# Nanobody swaps against the ribonuclease P protein

The target was the ribonuclease P protein component of Shouchella clausii.

Target sequence: MKKEQRIKKNREFSAVFKKGSSMANRQFVLYVLPKEGQDRLRLGLSVSKRVGNAVCRNRIKRLVRAAFHELEGQLRPDCDYVVIARNPARDLSFKEVRSSLEHVMKKAKVLAPLYGNRKKDS

Starting nanobody, numbered sequentially along its chain: QVQLVESGGALVQPGGSLRLSCAASGFTSSIDIMRWYRQAPGKEREWVAAIVLLIGFKTYEDSVKGRFTISRDDARNTVYLQMNSLKPEDTAVYYCAARLKNGFAPSGPFDGNFHWGQGTQVTVSS

Folding the sequences together gives this model.
């Protein structure tokens, strides 16, 4: 992830939580806020304290950033994303993190070709 | 299946304090964010405060920052809104709302899956 793609300020997190929508699976909650005119996605991360100590939590943050980096070409770029890692994410491998994030991203309809405001499955 | 019940609304004097409660029942373990909204007569419903339950992140509308505090009691599945330094402009029906963390969107759009309470009246008048 590039430095400018990271959400860091409380005001930016607040905007996503206030105006954005959410989708969840067992391991993650994904918040999505459309941002008109934005040409590259931004990512904010938080990890539940129940996931573990700082080492555990930082490891999960690194894995989520790596998964977003790999998936960026398929993700809707005009959105701010916030990912919260839940307890079951604690011991996931990279492949499991990526797979779980893809699952919730598909549900949120932010992966190509699913993003485009279609209302029903064809 | 989630039900939300607000309570604690009352008539108070300007400068007074009041604590609202929002008790959740049903599938409460699926709630990811609790929000307070308010609606004054003749106005649209506006967002007031929110808490992201999993991480405790709290956020407030600018006009209530420093006066209102959102909090929770997980054992009772209850969220509170402590309102201090109340002003006549705070007069409204206050609603709590919940969003579920196990997202189903089988028939709905990406956004807007909230469960609402029925509201509690707060009146700030001398």
């Amino acid at each position: 992830m590039k430095k400018e793609q990271r959400i860091k300020k409380n005001r930016e997190f607040s905007a996503v939580f206030k105006k954005g929508s959410s989708m969840a699976n067992r391991q993650f909650v994904l918040y999505v806020l459309p941002k008109e005119g934005q040409d590259r996605l931004r990512l904010g991360l938080s990890v539940s304290k129940r996931v573990g100590n700082a080492v555990c939590r930082n490891r999960i943050k690194r894995l989520v950033r790596a998964a977003f980096h790999e998936l960026e070409g398929q993700l809707r770029p005009d959105c701010d994303y916030v990912v919260i890692a839940r307890n079951p994410a604690r011991d996931l491998s990279f492949k499991e993190v990526r797979s779980s994030l893809e699952h919730v991203m598909k549900k949120a309809k932010v992966l190509a070709p699913l993003y485009g405001n279609r209302k029903k499955d064809s | 299946q989630v039900q939300l019940v607000e309570s604690g609304g009352a008539l108070v004097q300007p400068g007074g304090s009041l604590r609202l409660s929002c008790a959740a029942s049903g599938f409460t373990s699926s709630i990811d964010i609790m929000r307070w909204y308010r609606q004054a007569p003749g106005k649209e419903r506006e967002w007031v405060a929110a808490i992201v339950l999993l991480i405790g992140f709290k956020t407030y509308e600018d006009s209530v920052k420093g006066r209102f505090t959102i909090s929770r009691d997980d054992a009772r599945n209850t969220v509170y809104l402590q309102m201090n330094s109340l002003k006549p402009e705070d007069t409204a029906v206050y609603y709590c709302a919940a969003r579920l963390k196990n997202g189903f969107a089988p028939s709905g759009p990406f956004d807007g899956n909230f469960h609402w309470g029925q509201g509690t009246q707060v009146t700030v008048s001398s």

All structures and binding effects were computed, and none was tested by experiment.

## CDR3 and CDR1 beside the target's strands

The first mutant combined Lys101Leu and Pro106Leu in CDR3, and predicted affinity increased over the starting design. Lys101 had placed a positive charge near target Arg86, whereas leucine rested against target strand residues Ala24 and Val29. Trading repulsion for nonpolar contact probably helped, although the swaps were not tested separately. Position 106 had no lasting contact in either form. This mutant became the template, the design on which further swaps were made.

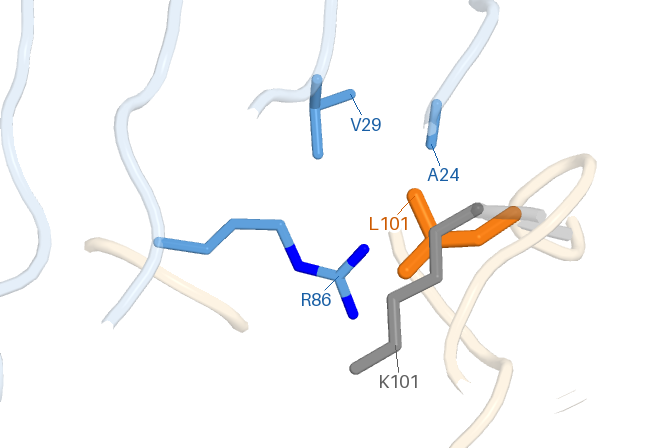
Lys101Leu, with the old side chain in gray, the new one in orange, and target Ala24, Val29 and Arg86 in blue. In every panel, a dashed line is a polar contact in that particular model; some don't hold up in repeat predictions, and the text doesn't count them.

With Asp32Gly in CDR1, the nanobody was predicted to bind better. The aspartate's hydrogen bond to target Ser22 disappeared, and glycine only grazed target Tyr31, but neighboring binder Ile33 now packed against that tyrosine. Removing the side chain may have let the loop settle more closely. The swap was kept.

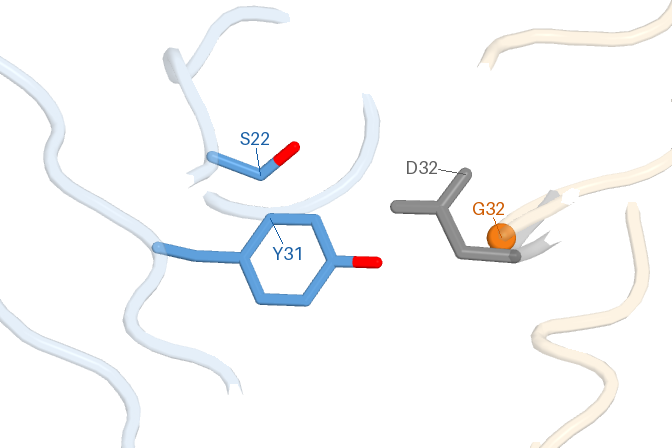
Asp32Gly beside target Ser22 and Tyr31.

Gly103Ser and Ala105Pro in CDR3 left predicted affinity essentially unchanged. Position 103 kept its backbone pairing with target Ser22 and added a bond to that side chain. Proline, however, gave up alanine's packing on target Gly20 and its backbone hydrogen bond to target Ser21. Gains and losses may have canceled, and the template was retained.

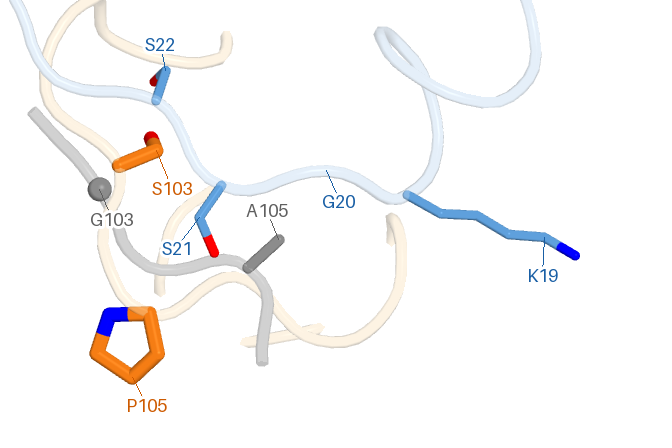
Gly103Ser and Ala105Pro along target residues Lys19 to Ser22.

Predicted affinity decreased when Arg99Leu, Ala105Pro and Asn113Tyr were combined in CDR3. Arg99 had donated hydrogen bonds to the backbone of target Phe17 and Gly20, which a leucine side chain cannot do, and Leu99 made only glancing contacts. That loss was the likeliest cause, since Pro105 still lay against target Ser21 and position 113 had no stable partner before or after. The swaps were dropped.

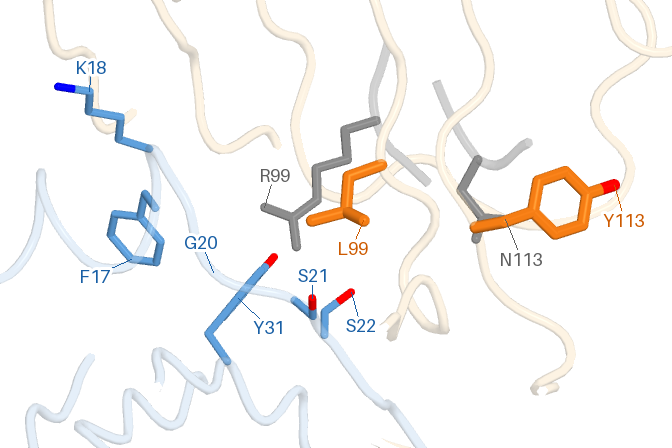
Arg99Leu and Asn113Tyr, with target residues including Phe17, Gly20 and Ser22.

## CDR2 and the surface around target Phe17 and Ile84

A mutant carrying Leu54His in CDR2 with Asn102Ser and Phe104Gln in CDR3 was predicted to bind far worse and was discarded. In the template, Leu54 and Phe104 had covered target Ile84 and Met23, respectively, while Asn102 hydrogen-bonded to the backbone of target Ala24. Polar replacements plausibly suited those hydrophobic partners poorly, but no reliable model of the complex emerged to show this.

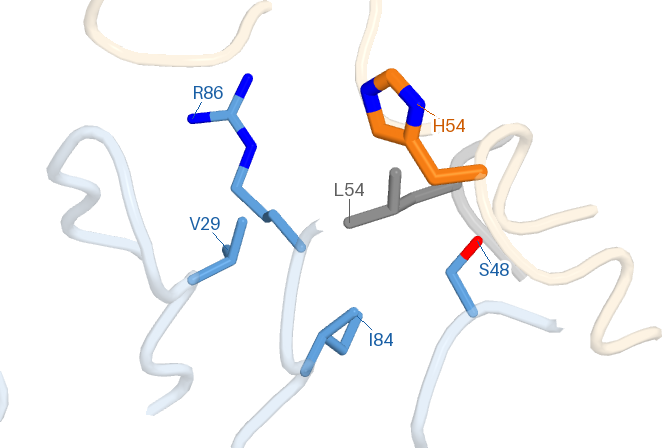
Leu54His with target Val29, Ser48, Ile84 and Arg86.

Pairing Ile33Leu in CDR1 with Ile55Tyr in CDR2 sharply decreased predicted affinity, so the template stood. Both isoleucines had touched target Phe17, with Ile33 also reaching target Tyr31, and Ile55 target Ser46 and Ile84. Tyrosine may have been too bulky for that space, or leucine's different branching may have spoiled the fit. The mutant could not be placed on the target with confidence.

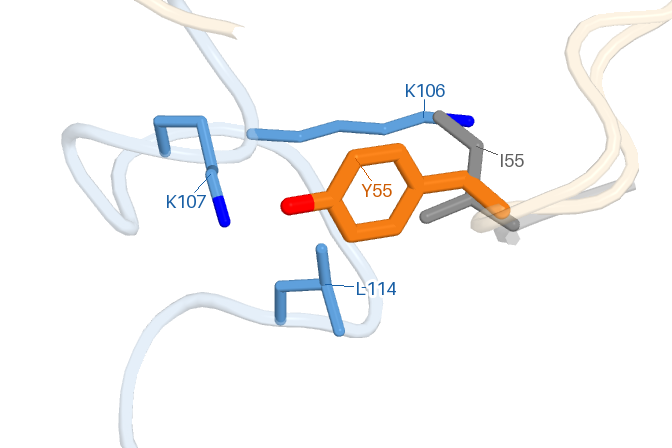
Ile55Tyr with target Lys106, Lys107 and Leu114, the old binder overlaid on the new pose.

Arg35Glu in CDR1 and Ile55His in CDR2 together produced a large decrease in predicted affinity and were not kept. Arg35 had bonded to the backbone of target helix residues Phe17 and Lys18. Glutamate cannot donate hydrogen bonds to carbonyl oxygens, and histidine is more polar than the isoleucine it replaced. Either could have been responsible, as the new binding geometry was too uncertain to interpret.

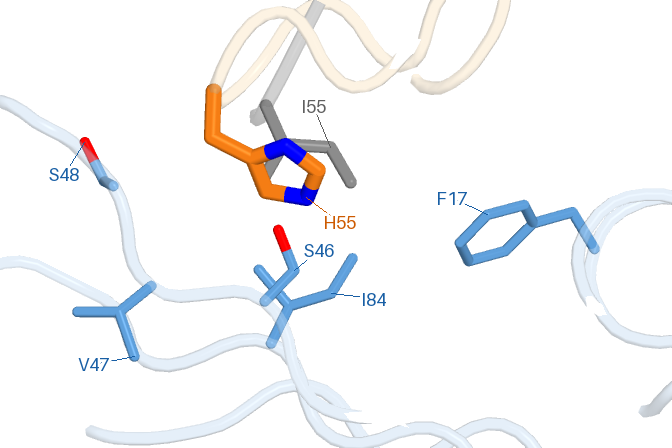
Ile55His with target residues including Phe17, Ser46 and Ile84.

## The target segment from Ser14 to Ala24

The combination of Ile33Gln in CDR1 with Arg99Tyr and Ala105Pro in CDR3 was predicted to bind better and became the template. Gln33 replaced nonpolar packing with hydrogen bonds to target Tyr31 and the backbone of target Phe17. Tyr99 lost arginine's bonds to target Phe17 and Gly20 but lay against target Ser22, bonding to its backbone and side chain. Pro105 met target Met23. Glutamine may have compensated for the departed arginine at the target backbone, though no single swap could be credited.

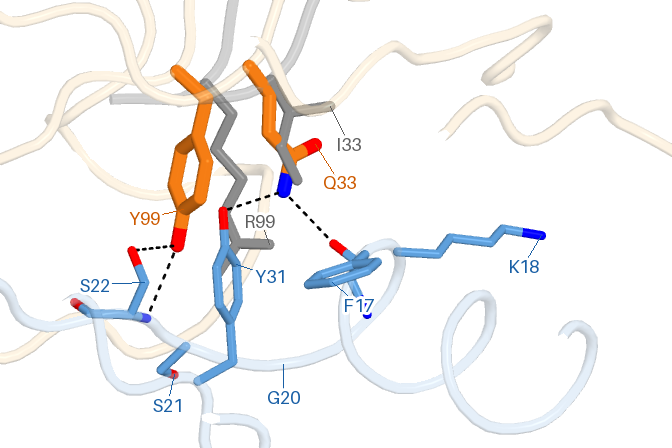
Arg99Tyr and Ile33Gln, with target residues including Phe17, Gly20, Ser22 and Tyr31.

Gly112Lys in CDR3 made no appreciable difference to predicted affinity and was not adopted. Neither residue held a contact with the target. Elsewhere in the loop, Tyr99 released target Ser22 while binder Asn102 took up hydrogen bonds to it and packed against target Met23, apparently an even exchange.

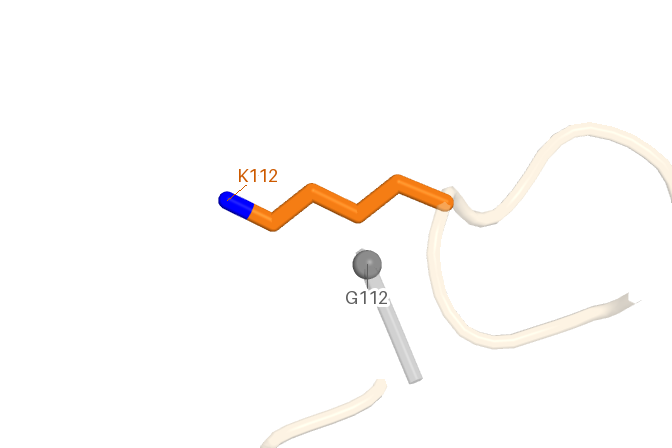
Gly112Lys, with no target residue near enough to draw.

Predicted affinity fell steeply with Gln33Val, Thr59Gln and Gly103Asp, one swap in each CDR. Valine could not reproduce the hydrogen bonds from Gln33 to target Phe17 and Tyr31. The other swaps put larger side chains where Thr59 had met target Ser14 and Gly103 had skimmed target Met23. Lost bonds or crowding could explain the result, but the model gave no dependable arrangement. The template was unchanged.

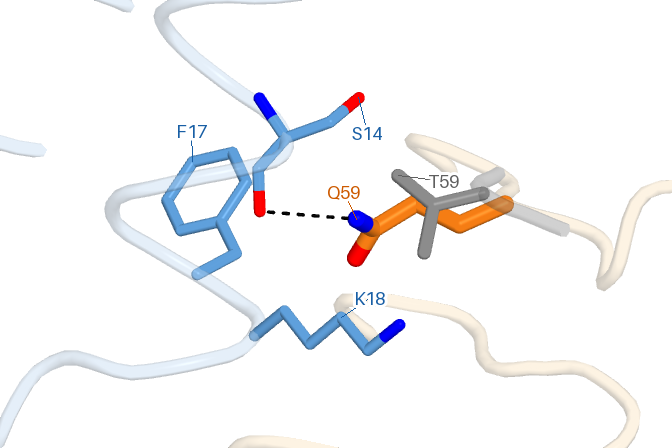
Thr59Gln with target Ser14, Phe17 and Lys18.

The single mutant Leu101Thr in CDR3 was predicted to bind worse and was set aside. Threonine formed a backbone-to-backbone hydrogen bond with target Ala24 but lost leucine's packing against that residue and target Val29. Binder Ile55, Phe57 and Tyr99 also lost contacts. This isolated swap suggested that the patch favored a sizable nonpolar side chain, consistent with the earlier gain when leucine replaced lysine.

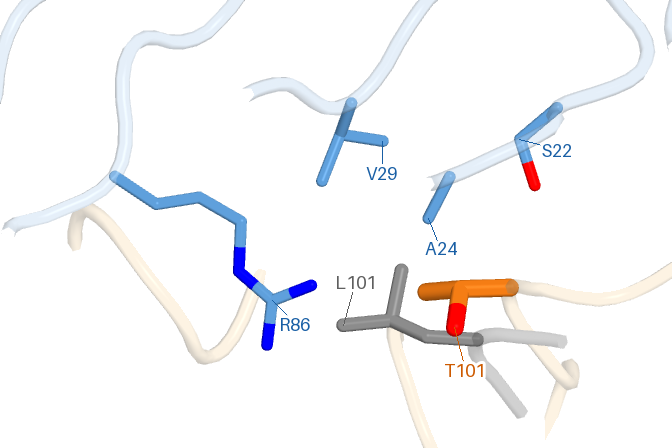
Leu101Thr with target Ser22, Ala24, Val29 and Arg86.

Tyr99Arg, Asn102Asp and Gly103Ser, all in CDR3, increased predicted affinity and were carried forward. Position 99 left target Ser22 and again bonded to the backbone of target Phe17 and Gly20, while Ser103 engaged target Ser22 through both backbone and side chain. Positions 102 and 103 had previously only brushed the target. Asp102 now packed against target Met23, bonded to the backbone of target Ala24 and formed a salt bridge with target Lys107. The gain probably reflected the loop satisfying these polar partners together.

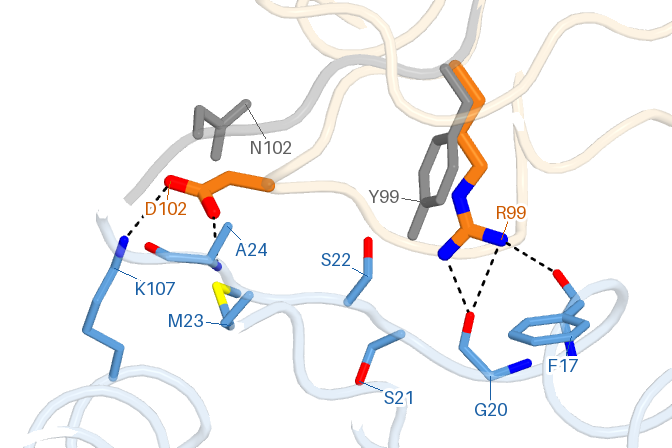
Tyr99Arg and Asn102Asp, with target residues including Phe17, Gly20, Met23, Ala24 and Lys107.

## The CDR2 and CDR3 contact patches

With Val52Phe and Ile55Tyr in CDR2 and Asp102Trp in CDR3, the nanobody was predicted to bind much worse than the template, which was kept. Val52 and Ile55 had both fitted against target Phe17, where aromatic rings may have lacked room. Tryptophan also removed the charge that had paired with target Lys107. Without a trustworthy model of the complex, these causes remained conjecture.

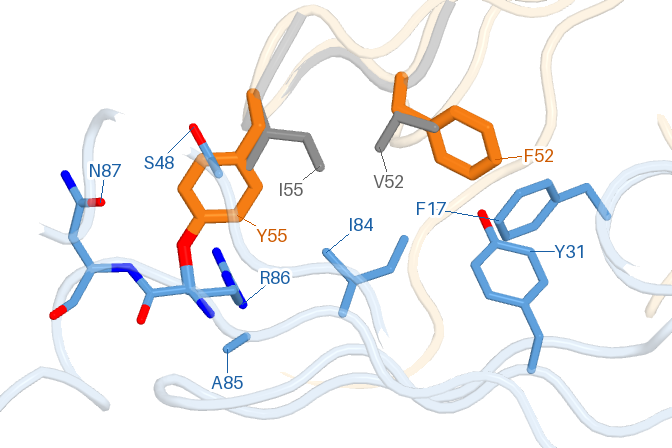
Ile55Tyr and Val52Phe with target residues including Phe17, Tyr31 and Ile84, the old binder overlaid on the new pose.

The CDR3 swaps Pro105Ala and Phe110Leu gave about the same predicted affinity and were not retained. Proline had rested on target Lys19, Gly20 and Ser21, whereas alanine scarcely reached target Met23. Leu110 picked up packing on target Ser21 that Phe110 had lacked, possibly offsetting the loss.

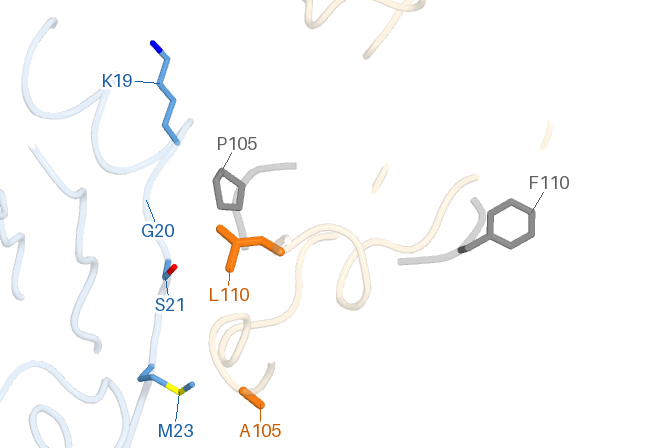
Pro105Ala and Phe110Leu with target Lys19, Gly20, Ser21 and Met23, the old binder overlaid on the new pose.

Ile55Lys and Phe57Lys in CDR2, together with Leu101Ser in CDR3, greatly decreased predicted affinity and were rejected. Phe57 had spanned target helix residues Asn10, Phe13, Ser14 and Phe17. Ile55 had bridged target Phe17, Ser46 and Ile84, and Leu101 had covered target Val29. The mutant's placement was uncertain, but it probably suffered from lost hydrophobic packing and added positive charge facing a basic protein.

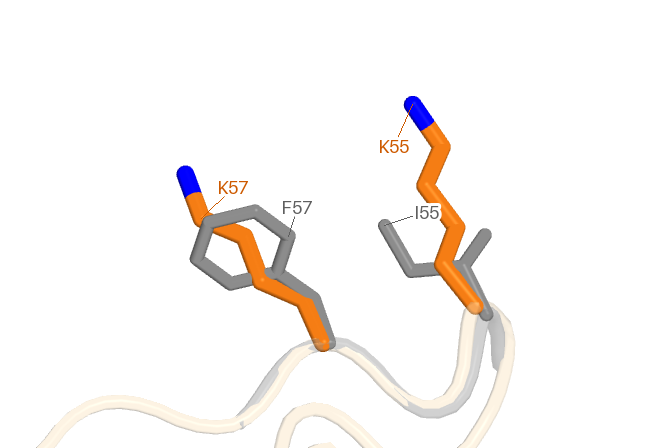
Ile55Lys and Phe57Lys, the old binder overlaid on the new pose, with no target residue near enough to draw.

## The whole interface

The best design was the template established by Tyr99Arg, Asn102Asp and Gly103Ser, and it was predicted to bind far better than the starting nanobody. Its net swaps were Asp32Gly, Ile33Gln, Lys101Leu, Asn102Asp, Gly103Ser, Ala105Pro and Pro106Leu.

Final sequence: QVQLVESGGALVQPGGSLRLSCAASGFTSSIGQMRWYRQAPGKEREWVAAIVLLIGFKTYEDSVKGRFTISRDDARNTVYLQMNSLKPEDTAVYYCAARLLDSFPLSGPFDGNFHWGQGTQVTVSS

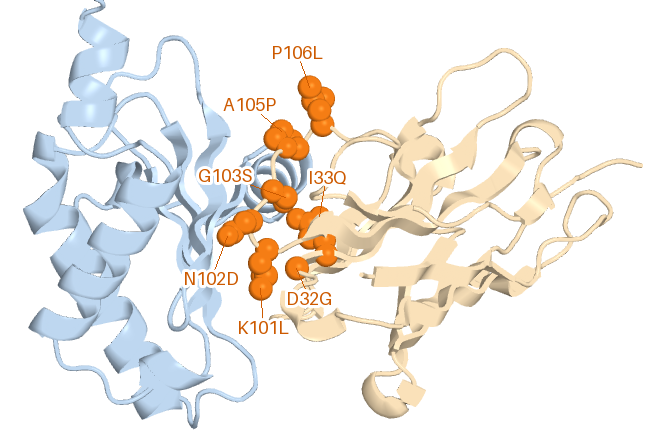
The final complex, with the target in pale blue, the binder in pale orange and side chains that differ from the start as orange spheres.

The predictions favored hydrophobic cover over target Phe17 and Ile84, supplied by aliphatic binder residues Val52, Leu54 and Ile55, with binder Phe57 and framework Trp47 along the target helix. Single swaps supported glycine over aspartate at binder position 32, and leucine over threonine at 101, facing target Val29.

Beside this patch, the models favored hydrogen-bond donors at binder positions 33, 35 and 99 (glutamine and two arginines) for the target backbone at Phe17, Lys18 and Gly20. Binder Ser103 suited target Ser22, and acidic Asp102 complemented target Lys107.

The predictions disfavored bulkier or more polar replacements in the CDR2 hydrophobic cluster, especially at binder position 55, as well as uncompensated loss of the donors and positive charge at position 101 near target Arg86. These cautions came from combined swaps, so each position's share remained uncertain.